Interviewer: Which surface does this nanobody cover on the RES domain-containing protein from Pseudohaliea rubra? Here are the sequences.

Target: MMSGIGGLHSSQRWHSKGHRIVYTSTSLPLAVLEVLANLQQTDKLQLYWVMRVEVPDELVAAPAADDLPGDWNERDGEPLAARAYGDGWLSSHESVALLVPSAVLPSEFNVLLNPEHEDYQYITYDKPLPFDFDPRLITPGR

Starting nanobody: DVQLQASGGGSVQAGGSLRLSCVASQNIPSSAIVGWYRQVPGSQRERVALIAGSFILYAGSVEGRFTISRDNAKNSIYLQMNNLKPEDSAVYYCRASGRGDYWGQGTQVTVSS

Structure prediction before any mutation:
């Protein structure tokens, strides 16, 4: 679970393919929205899991607003600048965790984790639990 | 530009309380990261607390004693400081970072033993 696999993934906005990264959300409702926003169809048969992750506050970096790429909230194109920013953060090892805004809900934040960072050992997590969506959230709109 | 005005500092005995206020000249978007930092002369400015949406961080040294809050209707950011210790003495700065990075002028907090 801590190896960069989980049901808490947001969009792949902040990294290029081939990088190991863990996307987490600052709250379960946001994590649910991130999953729903990436749901490709009415695939109600998939099993979902939720895992609570705790990161020591001092290990979480917050970017300066001036450093945020201009396309961080792009929904229809490829967010190339946001990807480059995330790739740079991963390779620099500046921090194990990074606050980034959510394109799904822009007043809220996700936390990116770098599993190759030396401080990853200080992140703790609970046992993964099955998670069932309320059927009203995944009902096709007719 | 947004201007931030910090106030509420002062002198207090150890174990006392103070409430800092930071008023913005314009609306601070809910997507902005807001927070309080502090600096002792000769040291780097350190993060005390911040709010990112509904997510709140505290420095370990103040957790359980300080509470950050935000009132969007009043364009204000607050820091309630309880059980103050001499090591909390510093200049406290509020910050808002969204469409720009803005800092208040600072307010001095002095805690005597």
């Amino acid at each position: 679970m801590m190896s960069g696999i989980g049901g808490l993934h947001s969009s792949q906005r902040w990294h290029s393919k081939g990088h190991r990264i863990v996307y987490t959300s600052t709250s379960l409702p946001l994590a649910v929205l991130e999953v729903l926003a990436n749901l490709q169809q009415t695939d109600k048969l998939q099993l979902y899991w939720v895992m609570r992750v705790e990161v020591p506050d001092e290990l979480v970096a917050a970017p300066a607003a001036d450093d945020l790429p201009g396309d961080w909230n792009e929904r229809d194109g490829e967010p190339l600048a946001a990807r480059a920013y995330g790739d740079g953060w991963l390779s620099s090892h500046e921090s194990v965790a990074l606050l980034v805004p959510s394109a799904v809900l822009p007043s809220e934040f996700n936390v990116l984790l770098n599993p190759e960072h030396e401080d990853y050992q200080y992140i703790t997590y609970d046992k993964p639990l099955p998670f069932d969506f309320d059927p009203r959230l995944i009902t096709p709109g007719r | 530009d947004v201007q931030l005005q910090a106030s509420g500092g002062g002198s207090v005995q150890a174990g006392g309380s103070l409430r800092l206020s930071c008023v913005a000249s314009q609306n601070i978007p809910s997507s902005a990261i807001v927070g309080w930092y502090r600096q002792v002369p000769g040291s780097q400015r350190e993060r005390v607390a911040l709010i990112a949406g509904s997510f709140i961080l505290y420095a370990g040294s103040v957790e359980g004693r300080f509470t950050i809050s935000r009132d969007n209707a009043k364009n204000s950011i607050y820091l309630q400081m309880n059980n103050l210790k001499p090591e909390d003495s510093a200049v406290y700065y509020c910050r808002a970072s969204g469409r720009g990075d803005y800092w208040g002028q600072g307010t001095q907090v002095t805690v005597s033993s």

Designer: It covers a patch where hydrophobic residues, the target's V60, L99 and F109, are accompanied by acidic D57 and E108. CDR2 makes most of the contacts, helped by CDR1 and framework R47. Numbering is sequential along each chain, not an antibody scheme. All structures and effects here are a model's predictions, plausible but untested by experiment.

Interviewer: Each mutant is compared with the best design so far, the parent sequence. What happens with L50→Q and S54→H?

Designer: Predicted affinity falls sharply, and no reliable pose emerges. In the parent, framework-adjacent L50 grazes the target's A62 and L99, while S54 hydrogen-bonds to the target's E108 through both backbone and side chain. Histidine may disrupt those bonds, but either edit could be responsible.

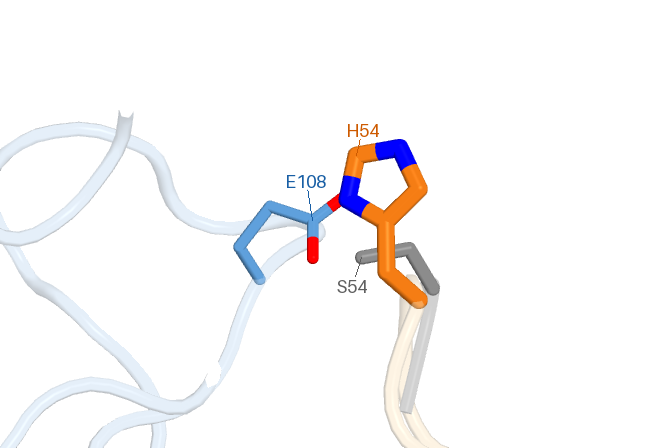
S54→H overlaid on the parent pose near E108, with the old side chain gray, the new one orange and target residues blue. The close-ups each come from a single predicted structure, whose polar contacts are dashed; the description keeps to bonds found in a majority of the models.

Interviewer: And S97→A, in CDR3?

Designer: It comes out far behind in the prediction, without a dependable pose. The serine only brushes the target's A65, which hardly explains so large a loss, though its hydroxyl may matter.

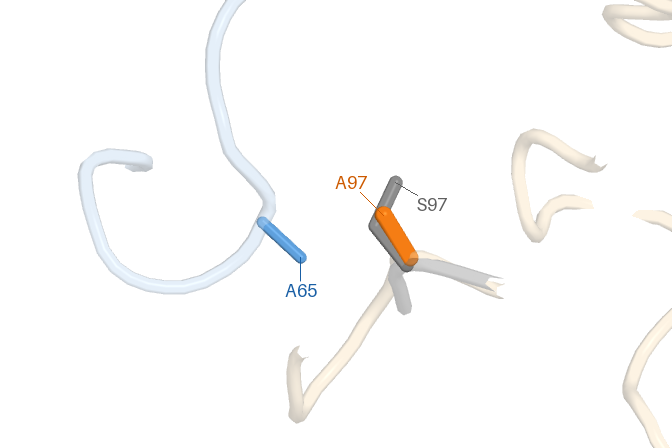
S97→A overlaid on the parent pose beside the target's A65.

Interviewer: What about F55→Y, in CDR2?

Designer: Predicted affinity rises, and this becomes the parent sequence. Tyrosine keeps the ring's contacts with the target's T26 and L99 and adds I5, while the binder's A52 now reaches L99. The hydroxyl probably extends the side chain without sacrificing aromatic packing.

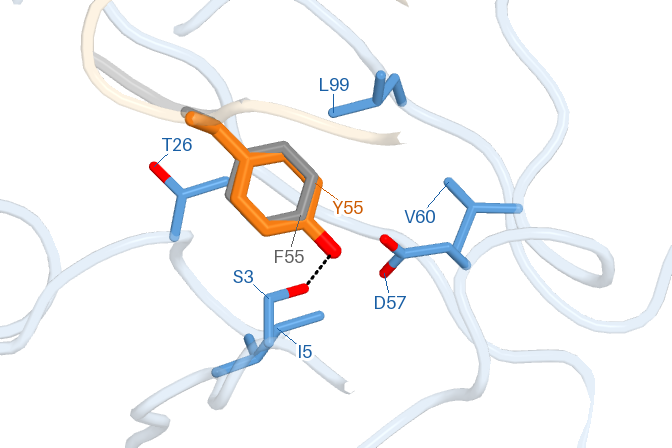
F55→Y with the target's I5, T26 and L99.

Interviewer: Y58→N, also in CDR2?

Designer: The prediction is essentially unchanged, so the parent stays. Both residues hydrogen-bond to the target's D57 through their backbone, suggesting that the ring contributes little.

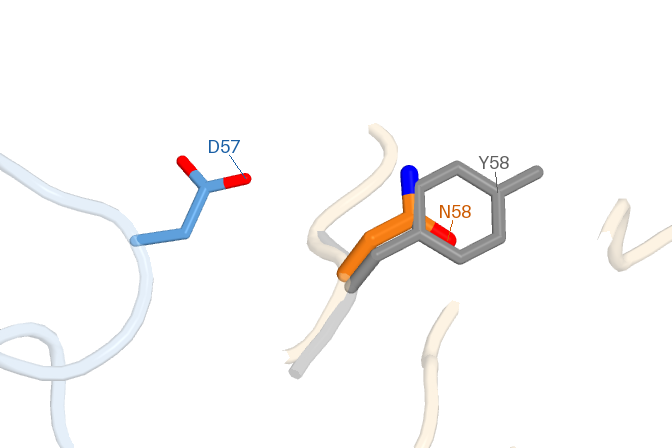
Y58→N beside the target's D57.

Interviewer: How does S30→L with Y58→G fare?

Designer: The pair is computed to be favorable, and both edits carry forward. In CDR1, leucine skims the target's S107 just as serine does. G58 keeps the backbone bond to D57, and the binder's A52 loses its L99 contact. None of this explains the gain or singles out either edit.

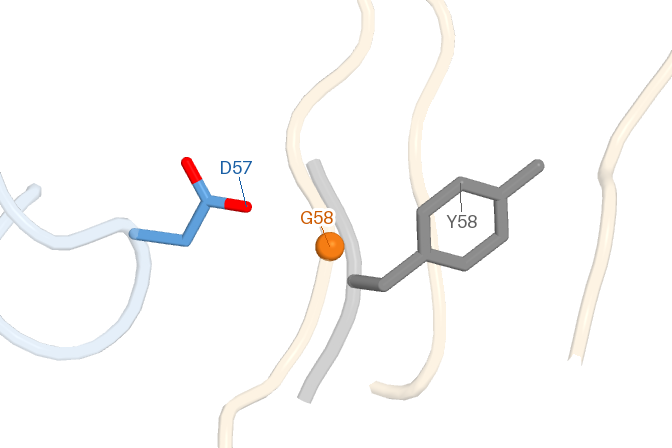
Y58→G beside the target's D57.

Interviewer: G53→L, in CDR2?

Designer: Predicted affinity falls steeply, leaving no trustworthy pose. The glycine lightly touches the target's S107, E108 and F109. There may be no room for leucine, or the loop may need glycine's backbone freedom.

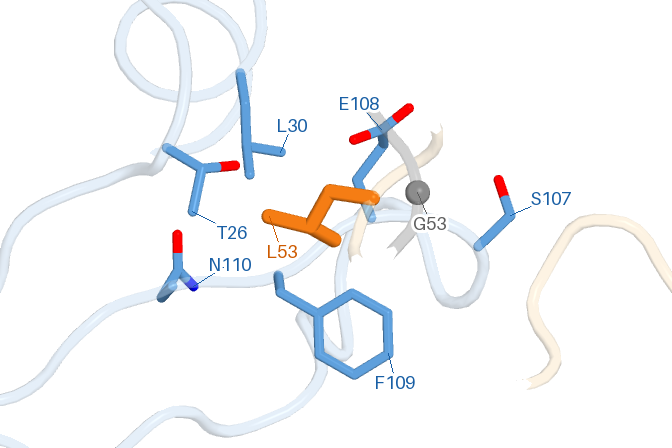
G53→L overlaid on the parent pose near the target's S107, E108 and F109.

Interviewer: What does S54→D do alone?

Designer: It is computed to be unfavorable. Both of serine's hydrogen bonds to the target's E108 disappear, and one carboxylate now sits near another. Repulsion probably compounds the loss.

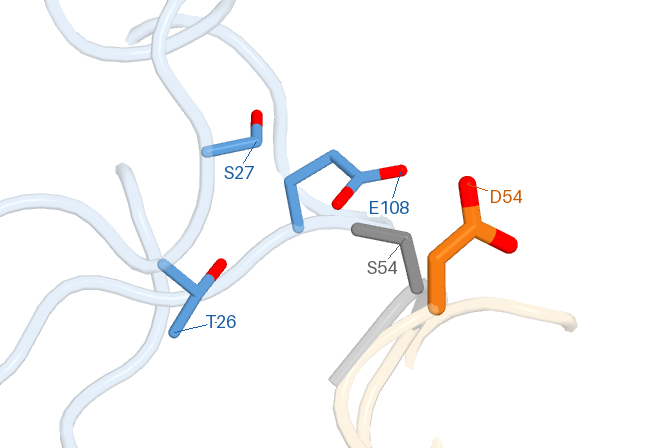
S54→D with the target's T26, S27 and E108.

Interviewer: G53→Y together with G98→E?

Designer: That mutant comes out well behind in the prediction, with no settled pose. Tyrosine could crowd the target's S107 to F109. In CDR3, G98 lies at the edge of the target's A65 and D66, where glutamate might meet repulsion. Their effects can't be separated.

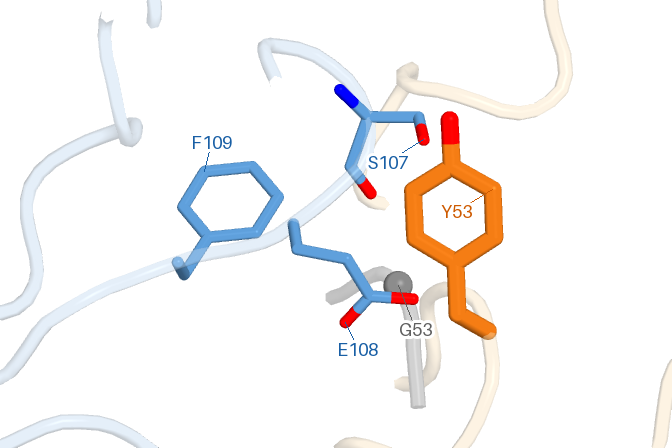
G53→Y overlaid on the parent pose near the target's S107, E108 and F109.

Interviewer: And A52→V with Y55→T?

Designer: These are computed to be strongly unfavorable, and the pose becomes uncertain. In the parent, A52 rests against the target's F109, and Y55 against T26 and L99. Valine may be too bulky, threonine too short, or both.

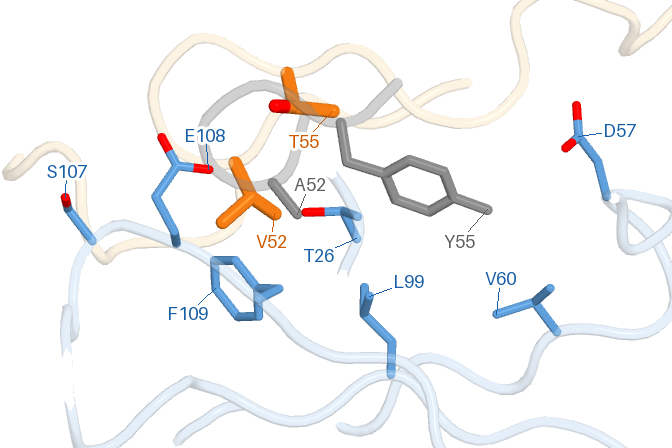
Y55→T and A52→V overlaid on the parent pose near the target's T26, L99 and F109.

Interviewer: What about G53→R?

Designer: Predicted affinity falls a long way, with no credible pose. Arginine might complement the target's nearby E108, yet it fares like leucine, which suggests that space or backbone shape matters more than charge here.

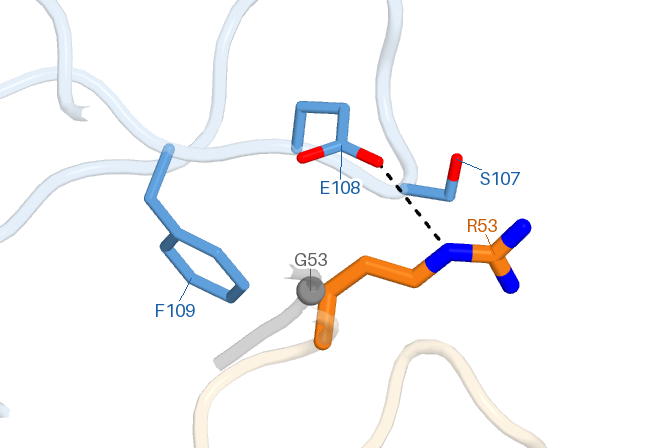
G53→R with the target's S107, E108 and F109.

Interviewer: L57→W, in CDR2?

Designer: Tryptophan comes out far behind in the prediction and cannot be placed reliably. The binder's leucine nestles against the target's D57 and V60, a space that may be too tight for a double ring.

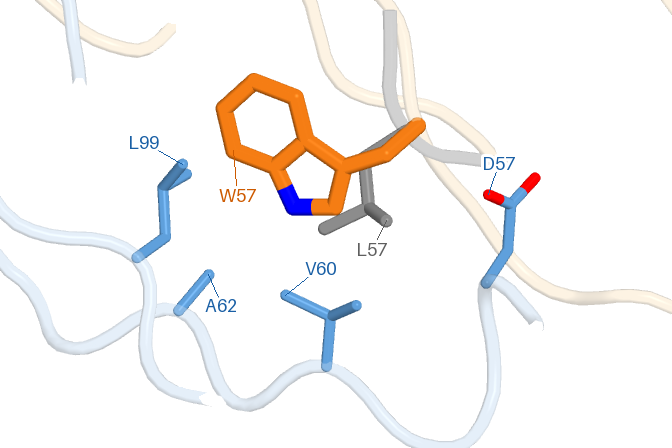
L57→W overlaid on the parent pose near the target's D57, V60 and L99.

Interviewer: Suppose L30→S restores that serine, alongside G58→I?

Designer: Predicted affinity falls. The light touch on the target's S107 and the backbone bond to D57 both persist, so the contacts offer no explanation. The parent keeps L30 and G58.

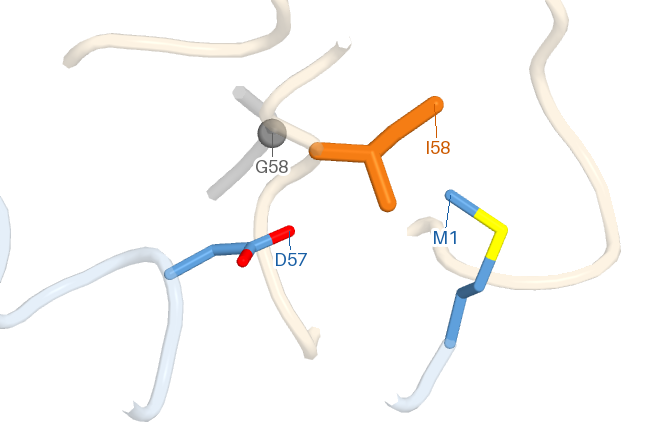
G58→I with the target's M1 and D57.

Interviewer: How about I33→M with S97→D?

Designer: Together they come out ahead in the prediction, giving a new parent sequence. In CDR1, methionine lies against the target's F109, as isoleucine does. By now S97 hydrogen-bonds to the backbone of the target's A65; aspartate keeps a bond there and adds packing against A64. That may help, but methionine could contribute too.

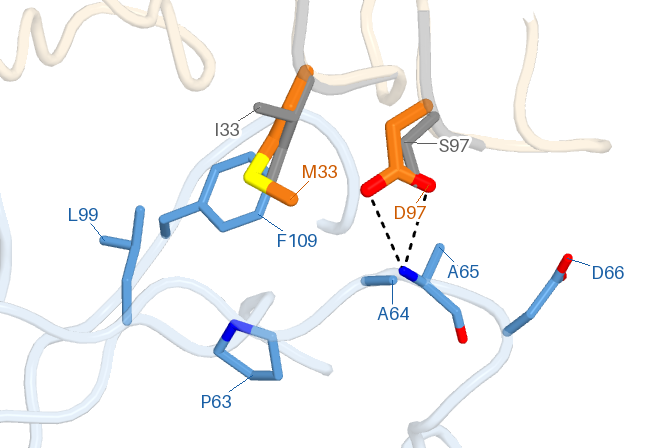
S97→D and I33→M with the target's A64, A65 and F109.

Interviewer: D101→E, in CDR3?

Designer: It is computed to be about neutral and isn't kept. Either acid only grazes the target's D66. The binder's Y55 gains contact with the target's M2, and D97 with A65, to no evident benefit.

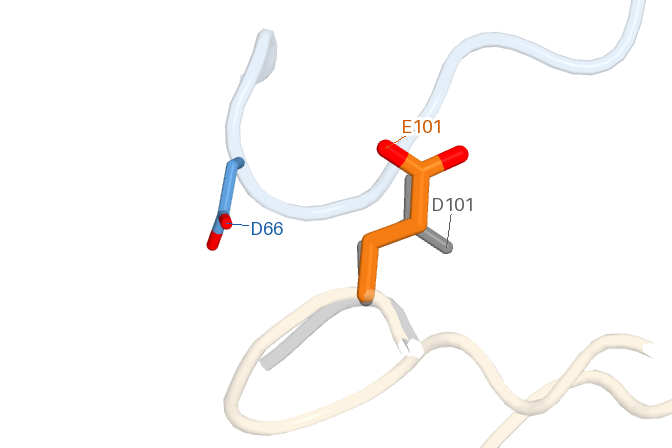
D101→E beside the target's D66.

Interviewer: What of L50→K and G58→K?

Designer: Predicted affinity falls heavily, and the model finds no convincing pose. Lysine at 50 would put a charge near the target's nonpolar A62 and L99, which may be costly. Lysine at 58 could disturb the backbone bond to D57, so the cause stays open.

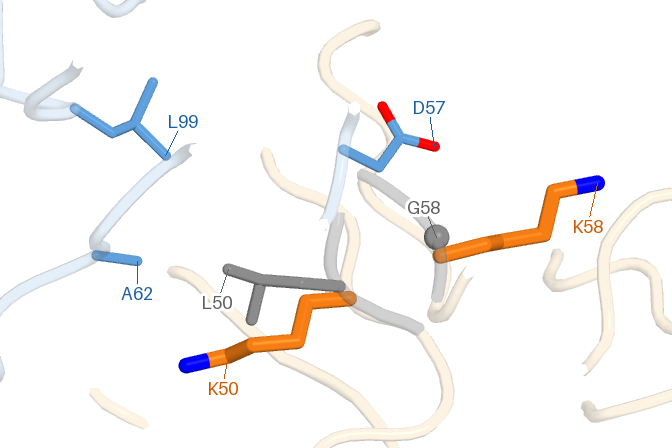
L50→K and G58→K overlaid on the parent pose near the target's D57, A62 and L99.

Interviewer: G58→S with D97→F?

Designer: The combination is computed to be very unfavorable. The pose shifts, and S58 only brushes the target's D57, losing the backbone bond. F97 meets the target's P63, giving up A64 and the bond to A65. Phenylalanine's side chain cannot hydrogen-bond, which may contribute, though neither edit is isolated.

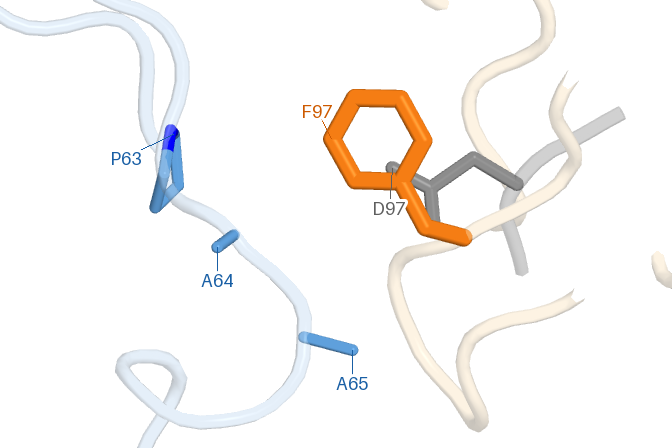
D97→F with the target's P63, A64 and A65.

Interviewer: And L57→F?

Designer: It comes out behind in the prediction. Phenylalanine keeps the target's D57 and V60 and reaches L99, but the binder's Y55 loses L99. The larger side chain seems to compete with its neighbor, consistent with crowding by tryptophan.

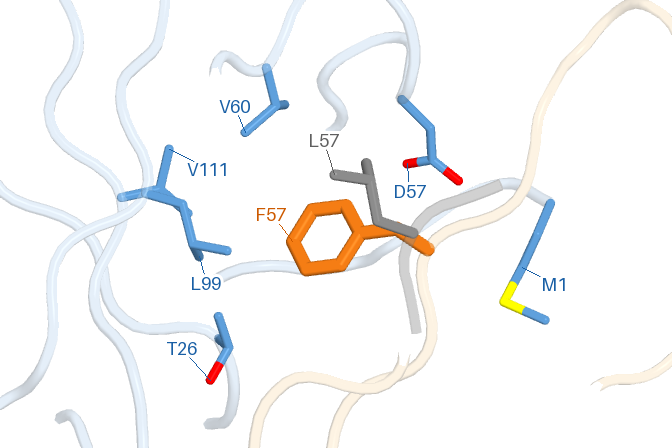
L57→F with the target's D57, V60 and L99.

Interviewer: Which design is best overall?

Designer: The one carrying S30→L, I33→M, F55→Y, Y58→G and S97→D. It is far ahead of the start in the prediction, with moderate confidence in its interface.

Final nanobody: DVQLQASGGGSVQAGGSLRLSCVASQNIPLSAMVGWYRQVPGSQRERVALIAGSYILGAGSVEGRFTISRDNAKNSIYLQMNNLKPEDSAVYYCRADGRGDYWGQGTQVTVSS

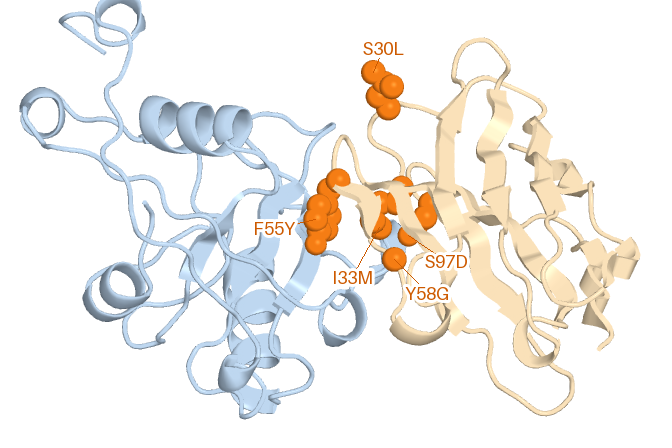
The final complex, with the target pale blue, the binder pale orange and the changed side chains as orange spheres.

Interviewer: So what does this target want from a binder?

Designer: The predictions favor a close-fitting CDR2: tyrosine at 55 against the target's T26 and L99, leucine at 57 against D57 and V60, serine at 54 bonded to E108, and glycine at 53. The binder's A52 and M33 cover the target's F109, S31 meets S107, and R47 bonds to the backbone of D57 and V60.

Position 58 bonds to the target's D57 through its backbone and needs no ring; glycine there is favored in combination with L30. Position 97 appears to need a small polar side chain, serine or aspartate, that can bond to the backbone of the target's A65.

The predictions argue against bulk at 53, aromatic rings at 57, an acid at 54 and alanine at 97. Polar replacements for L50 also look risky, although they appear only alongside other edits.